A nanobody against Streptomyces hemopexin

The site on this Streptomyces hemopexin, possibly a single domain of the protein, mixes aliphatic and aromatic side chains with charges of both signs. A binder must cover the nonpolar surface while compensating the polar groups that it strips of water. All structures and binding effects described here are computed, and none comes from experiment.

Target sequence: MATELQESFYRRIDAVLRSRDEGNIAWFFKDSQYVRYNVPDGKLVLGPKSIEGNWADLPDSFHRGIDAVAPHASNRNKVYLFKDDQYVRYDLDADRADSGYPLPIKGNWSLFN

Starting nanobody: DVQLVESGGGLVQAGGSLGLSCAASGTDIDNGDVGWYRQAPGKQREMVATSDYYDDTKYADSAKGRFTISRDNAKNTVYLQMNSLKPEDTAVYYCNYKAYRPGRRSRDYWGQGTQVTVSS

Computed backbone of the complex, before any changes:
């Protein structure tokens, strides 16, 4: 089943996250799956794999898909994942979502910060 | 608690064959690349064969045509079939698993090694 999605995976991508460090890793999200990509080599490294069971400690709704992503402003190990009206801070070094999430987007994301 | 355990090594005559196995536990090898490396006395560890997540294989020049890497993800096991063995193949053979998680870096796991000795 996962392998049958390989070609369709590349036709429409829901969100793309690229690390800001020398690791040059990108993660592409589509539906309930992701792939890991090495940008300098132009090469898939892993996937498609289910978000559930791999991106640890995400809320159930995030397992069905990711709407958007954003890097943390100053901490290269942290990224934000968005789904519906909520977001999660994910730690790429610990390989799990941080405690205290999800949080509502409303009231926590400010145009003045 | 990740372990890789090699088996199948031993003493074999030149021209003979050996099959090595590497059983993984505490991890799922379907999350990365696998490989076999070897180290002869007084030499640095060198790559023998690798198979990436998509089963694209690479071989050292010294192994091409004689050795075949494969894996069975359902059994969580990596294999190296070695044919037409030569005395220069004598070494400790190590299994490697490079795990790709959602996290930023890959993680390498190594087995304890199994001795292969090829006599003339």
């Amino acid at each position: 089943m996962a392998t049958e999605l390989q070609e369709s995976f590349y036709r429409r991508i829901d969100a793309v996250l690229r690390s800001r460090d020398e690791g040059n890793i990108a993660w592409f999200f589509k539906d309930s799956q992701y792939v890991r990509y090495n940008v300098p080599d132009g090469k898939l490294v892993l996937g498609p794999k289910s978000i559930e069971g791999n991106w640890a400690d995400l809320p159930d709704s995030f397992h069905r898909g990711i709407d958007a992503v954003a890097p943390h402003a100053s901490n290269r190990n942290k990224v934000y994942l968005f789904k519906d009206d909520q977001y999660v801070r994910y730690d790429l070094d610990a390989d799990r979502a941080d405690s205290g999430y999800p949080l509502p987007i409303k009231g926590n994301w400010s145009l003045f910060n | 608690d990740v372990q890789l355990v090699e088996s199948g090594g031993g003493l074999v005559q030149a021209g003979g064959s050996l099959g090595l196995s590497c059983a993984a536990s505490g991890t799922d090898i379907d999350n990365g690349d696998v490989g076999w490396y070897r180290q002869a006395p007084g030499k640095q560890r060198e790559m023998v064969a690798t198979s990436d997540y998509y089963d694209d294989t690479k071989y050292a020049d010294s192994a091409k045509g004689r050795f075949t890497i494969s894996r069975d993800n359902a059994k969580n096991t990596v294999y190296l079939q070695m044919n037409s063995l030569k005395p220069e193949d004598t070494a400790v053979y190590y299994c490697n698993y490079k795990a790709y998680r959602p996290g930023r870096r890959s993680r390498d796991y190594w087995g304890q090694g199994t001795q292969v000795t090829v006599s003339s």

Numbering runs sequentially along each chain and follows no antibody scheme. Every edited residue belongs to one of the nanobody's binding loops, CDR1, CDR2 or CDR3. Each design is made from, and compared with, the best so far, called the baseline.

Design 1. CDR1 takes serine in place of Asp30, which forms a salt bridge with target Lys49, and arginine in place of Gly32, which grazes target Leu46. Predicted binding is greatly reduced. No reliable complex emerges, but removing an acid and adding a base near a lysine is plausibly unfavorable.

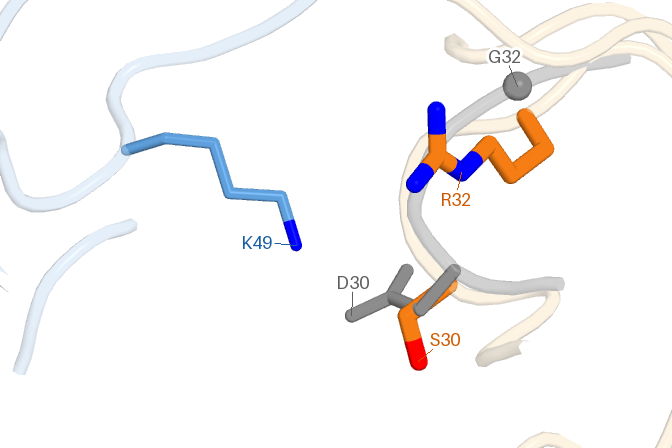
Ser30 and Arg32 overlaid on the baseline pose near target Lys49, with old side chains gray, new ones orange and target residues blue. The close-ups each come from a single predicted structure, whose polar contacts are dashed; the description keeps to bonds found in a majority of the models.

Design 2. CDR3 has lysine in place of Arg101, which brushes target Arg36 and Asp95, and glutamate in place of Pro102, which rests against target Asn54 and Trp55. The predicted effect is strongly negative. The geometry is uncertain, though a carboxylate may be costly to bury beside tryptophan.

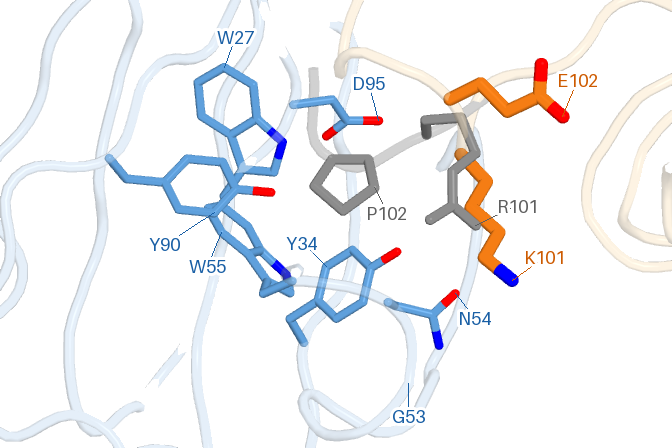
Lys101 and Glu102 overlaid on the baseline pose near target Asn54, Trp55 and Asp95.

Design 3. Lysine stands in place of Asn31, a hydrogen-bond partner of target Lys49, and threonine in place of Tyr54, which lies along target Leu44 to Gly47 and hydrogen-bonds to the glycine's backbone. The nanobody is predicted to bind far more weakly, with no dependable placement. Charge repulsion and lost aromatic packing could both contribute.

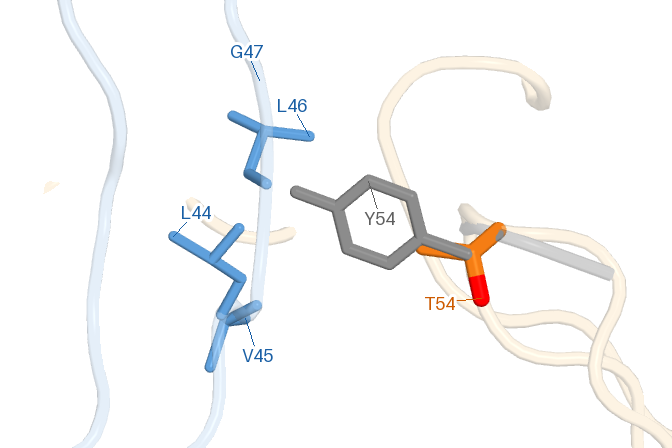
Thr54 overlaid on the baseline pose beside target Leu44 to Gly47.

Design 4. The edits are serine in place of Asp30, the partner of target Lys49, and aspartate in place of Tyr53, which covers target Leu46, Gly47 and Lys49. Predicted binding falls sharply. New contacts cannot be assigned, but aspartate is probably a poor cover for leucine.

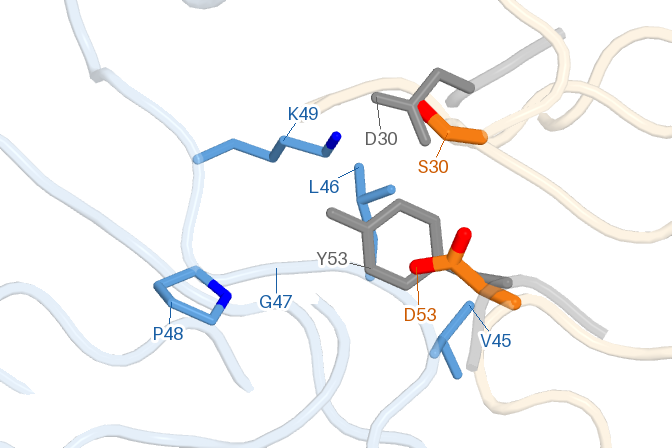
Ser30 and Asp53 with target Val45 to Lys49.

Design 5. Histidine appears in place of Asn31, which bonds to target Lys49, and alanine in place of Pro102, which meets target Asn54 and Trp55. Predicted binding is much reduced, and the complex is poorly defined. Losing proline's rigidity may loosen CDR3, although the histidine could also be responsible.

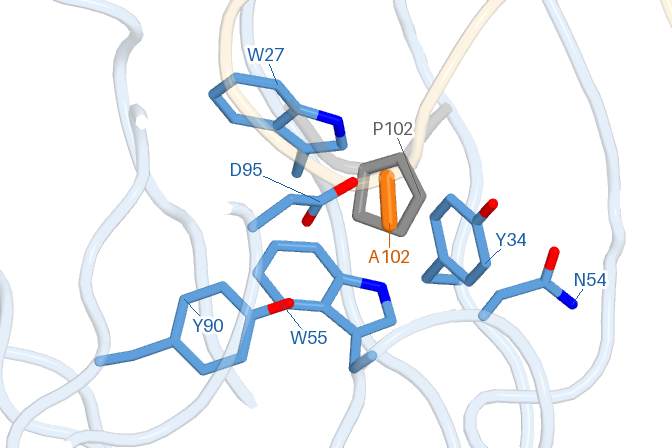
Ala102 with target Trp27, Asn54 and Trp55.

Design 6. This design has glutamate in place of Asp30, paired with target Lys49, and glutamine in place of Arg107, which makes no lasting contact. Predicted binding is essentially unchanged, and the baseline stays. Neither new residue holds on to the target, and binder Tyr53 also loses touch with that lysine, suggesting that the salt bridge is dispensable.

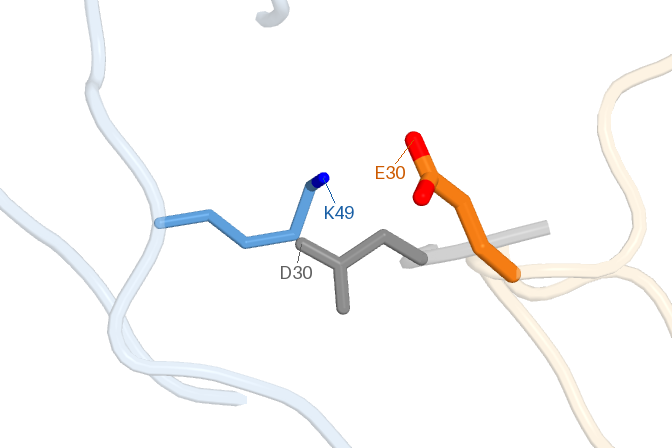
Glu30 with target Lys49.

Design 7. Glycine goes in place of both Arg101 and Arg105, which lightly touch target Arg36 and, for Arg101, target Asp95. The predicted effect is large and negative, leaving no trustworthy structure. Because the old contacts are slight, added loop flexibility is a reasonable suspect.

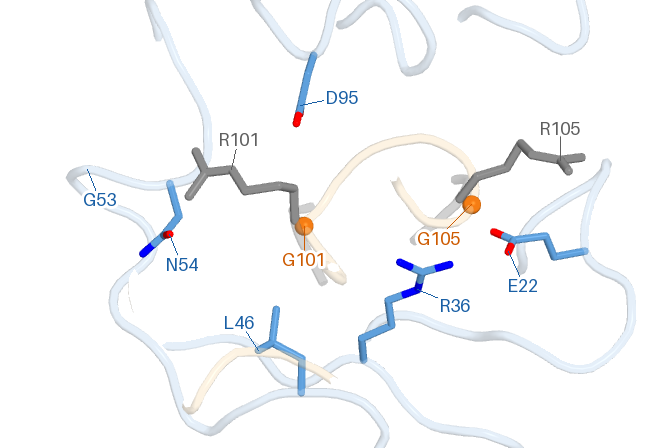
Gly101 and Gly105 with target Arg36, Asn54 and Asp95.

Design 8. CDR3 receives tyrosine in place of Arg105 and tryptophan in place of Ser106, where both old residues only skim target Arg36. Much weaker binding is predicted, without a settled orientation. Two large rings may crowd the interface edge or reshape the loop.

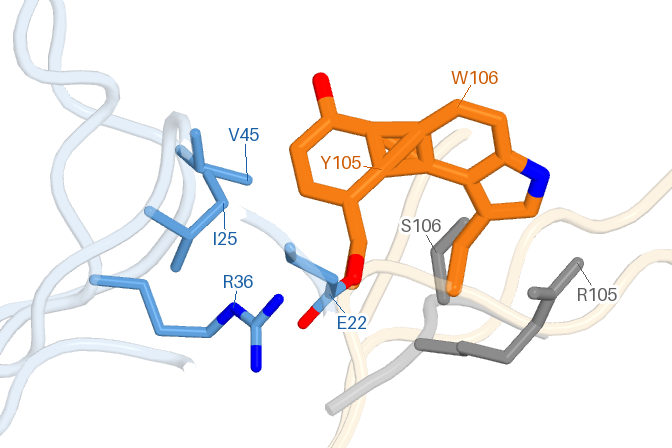
Tyr105 and Trp106 with target Glu22, Ile25, Arg36 and Val45.

Design 9. Leucine sits in place of Tyr100, which lies against target Arg36, Val45 and Leu46, and tyrosine in place of Pro102, next to target Asn54 and Trp55. Predicted binding drops steeply, and no credible arrangement is found. Shape may matter here as much as hydrophobicity.

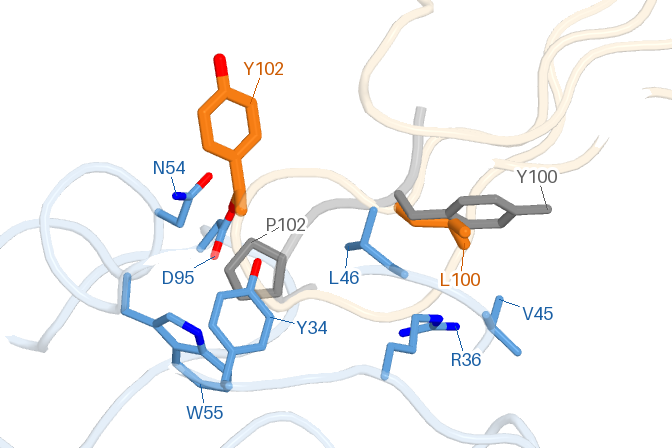
Leu100 and Tyr102 with target Arg36, Val45, Leu46 and Trp55.

Design 10. The nanobody carries aspartate in place of Gly32, marginally touching target Leu46, and leucine in place of Arg101, marginally touching target Arg36 and Asp95. It is predicted to bind far more weakly. Its position is unresolved, and such faint original contacts do not explain the loss.

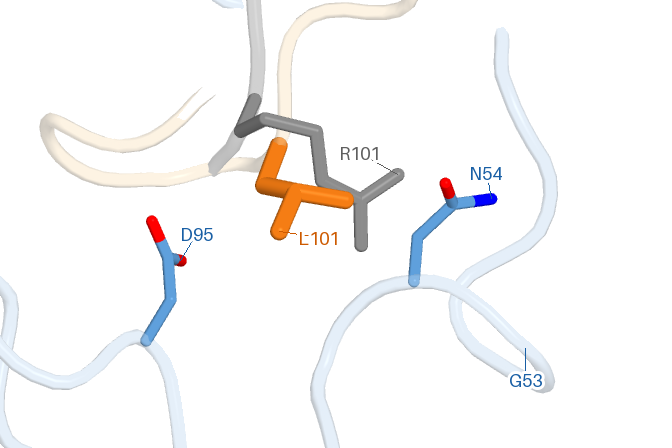
Leu101 with target Gly53, Asn54 and Asp95.

Design 11. Serine comes in place of Pro102, which leans on target Asn54 and Trp55, and isoleucine in place of Gly103, which just reaches target Trp27 and Leu92. Predicted binding is severely reduced, with no reliable contacts to inspect. The loop may miss proline's constraint or accommodate a branched hydrocarbon poorly.

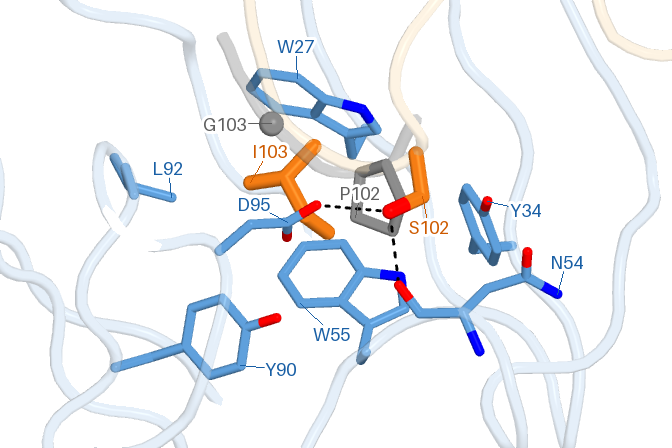
Ser102 and Ile103 with target Trp27, Trp55, Leu92 and Asp95.

Design 12. Lysine is put in place of both Tyr54, which spans target Leu44 to Gly47, and Arg104, which touches target Leu92 and bonds through its backbone to target Arg36. Predicted binding is reduced. Binder Lys104 keeps that bond, adding one to the target Asp93 backbone and a salt bridge with target Asp95. Binder Lys54 touches only target Thr3, and neighboring Tyr53 trades target Gly47 and Lys49 for Val45. Lost CDR2 packing probably outweighs the polar gains.

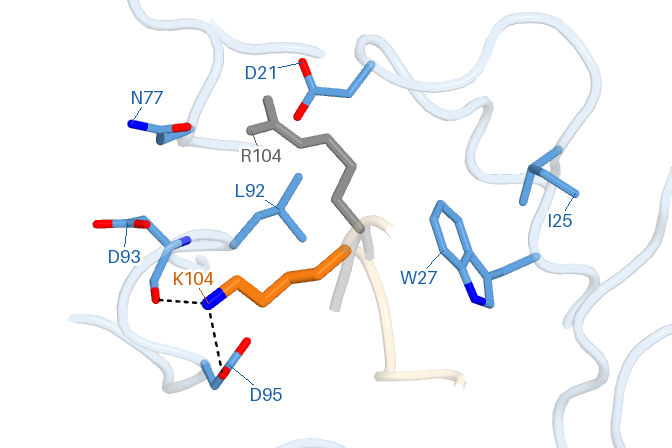
Lys104 with target Leu92, Asp93 and Asp95.

Design 13. CDR3 bears arginine in place of Tyr100, which contacts target Arg36, Val45 and Leu46, and glutamine in place of Arg104, which contacts target Arg36 and Leu92. The predicted effect is heavily negative. No firm structure results, but repulsion between the new arginine and target Arg36 is one possible cause.

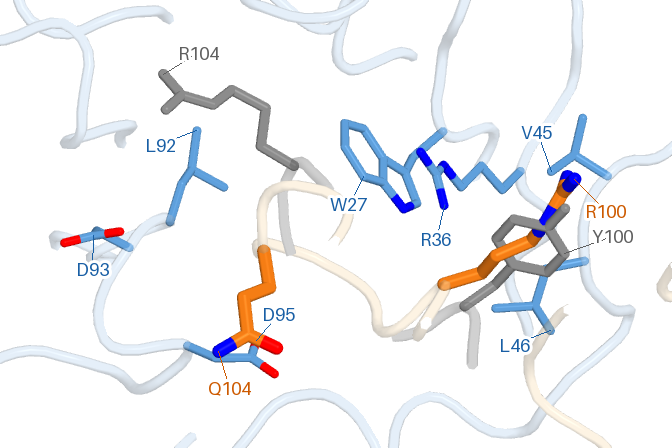
Arg100 and Gln104 with target Arg36, Val45, Leu46 and Leu92.

Design 14. Glutamine serves in place of both Tyr100, seated on target Arg36, Val45 and Leu46, and Gly103, in glancing contact with target Trp27 and Leu92. Predicted binding is far weaker, and the docking is uncertain. Losing the ring may be responsible, though the edits are not separated.

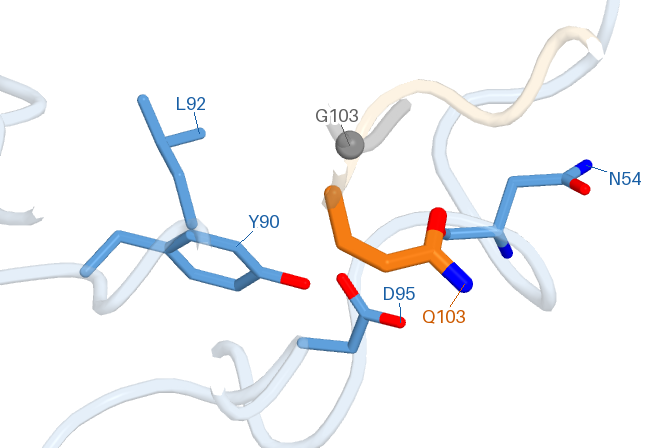
Gln103 with target Asn54, Tyr90, Leu92 and Asp95.

Design 15. The edits are aspartate in place of Ala99, which has no stable target contact, and asparagine in place of Gly103, which grazes target Trp27 and Leu92. Predicted binding is improved, and both edits enter the baseline. Binder Asn103 fits against target Trp55 and Asp95, hydrogen-bonding to that aspartate and to the target Asn54 backbone. Binder Tyr100 gains a backbone bond to target Arg36, while binder Asp30 and Tyr53 release target Lys49. The short amide probably satisfies polar groups that glycine leaves unpaired, although binder Asp99, still out of contact, could help indirectly.

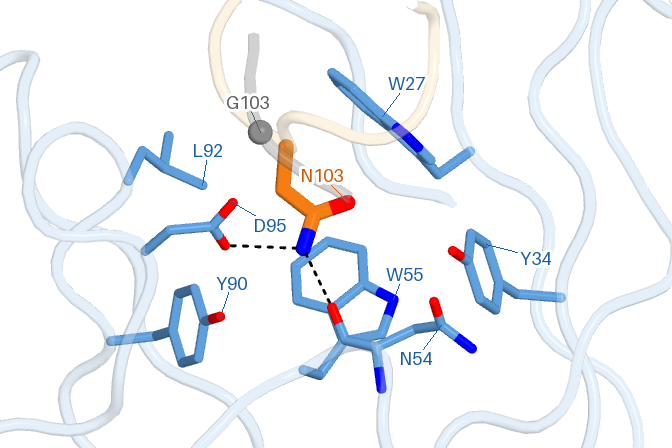
Asn103 with target Trp27, Asn54, Trp55 and Asp95.

Design 16. Phenylalanine stands in place of Tyr54, now against target Thr3, Leu44, Val45 and Gly47, and alanine in place of Tyr100, against target Arg36, Val45 and Leu46. Predicted binding is greatly reduced, and no convincing complex forms. Deleting a whole ring plausibly costs more than deleting a hydroxyl, but either could matter.

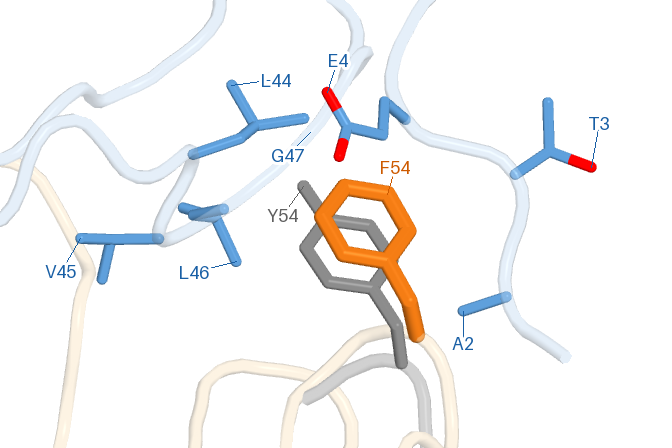
Phe54 with target Thr3 and Leu44 to Gly47.

Design 17. CDR2 takes aspartate in place of Tyr53 and glutamine in place of Tyr54, whose rings together cover target Thr3 and Leu44 to Gly47. The design is predicted to bind much more weakly. Its contacts are indeterminate, but smaller polar groups presumably shield this nonpolar stretch poorly.

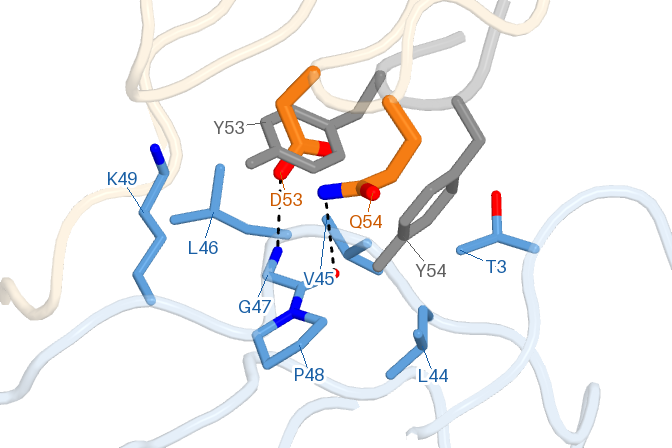
Asp53 and Gln54 with target Thr3 and Leu44 to Lys49.

Design 18. Tyrosine goes in place of Asn31, which bonds to target Lys49, and asparagine in place of Arg104, which now touches target Leu92, bonds to target Asn77 and forms salt bridges with target Asp21 and Asp93. The predicted effect is positive, and both edits are kept. Binder Tyr31 lies against target Leu46, Lys49 and Asn54, hydrogen-bonding to the last, while binder Asn104 bonds to the target Asp93 backbone. Binder Asp30 and Tyr53 regain target Lys49, and binder Arg101 gives up some contact with target Asn54. Broader CDR1 packing may outweigh the lost salt bridges, but neither edit is tested alone.

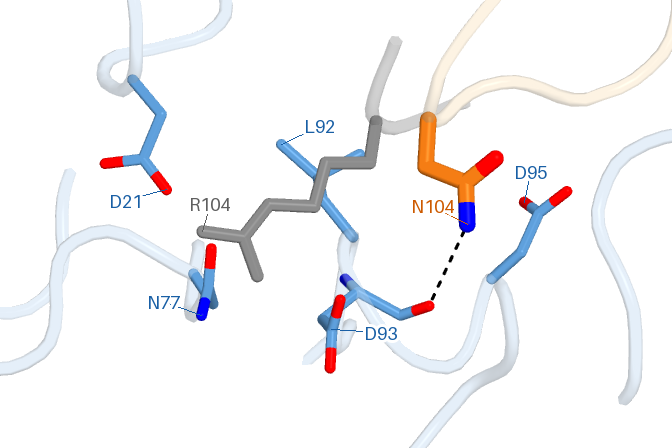
Asn104 with target Asp21, Asn77, Leu92 and Asp93.

Design 18 is the best overall. It carries Tyr31, Asp99, Asn103 and Asn104, and is predicted to bind far more tightly than the starting nanobody.

Final sequence: DVQLVESGGGLVQAGGSLGLSCAASGTDIDYGDVGWYRQAPGKQREMVATSDYYDDTKYADSAKGRFTISRDNAKNTVYLQMNSLKPEDTAVYYCNYKDYRPNNRSRDYWGQGTQVTVSS

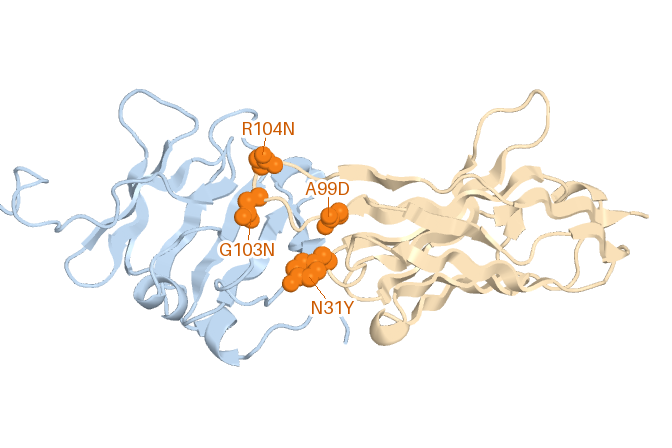
The final complex, with the target pale blue, the binder pale orange and side chains that differ from the start as orange spheres.

Because all edits come in pairs, preferences at single positions remain inferences. The predictions favor tyrosines at binder positions 31, 53, 54 and 100, whose rings cover the target's Leu44 to Gly47 stretch and the adjoining Arg36 and Lys49. At the CDR3 tip they favor Pro102 followed by short amides, with Asn103 reaching target Trp27, Asn54, Trp55 and Asp95, and Asn104 reaching target Asp93. This loop's backbone bonds to target Arg36, so its shape probably matters as much as its side chains. The salt bridge from binder Asp30 appears less important.

The predictions argue against exchanging Tyr53, Tyr54 or Tyr100 for small or charged residues, replacing Pro102, or putting a charge at binder position 32. They also disfavor giving up binder Arg101 and Arg105 for glycines, or crowding positions 105 and 106 with large rings.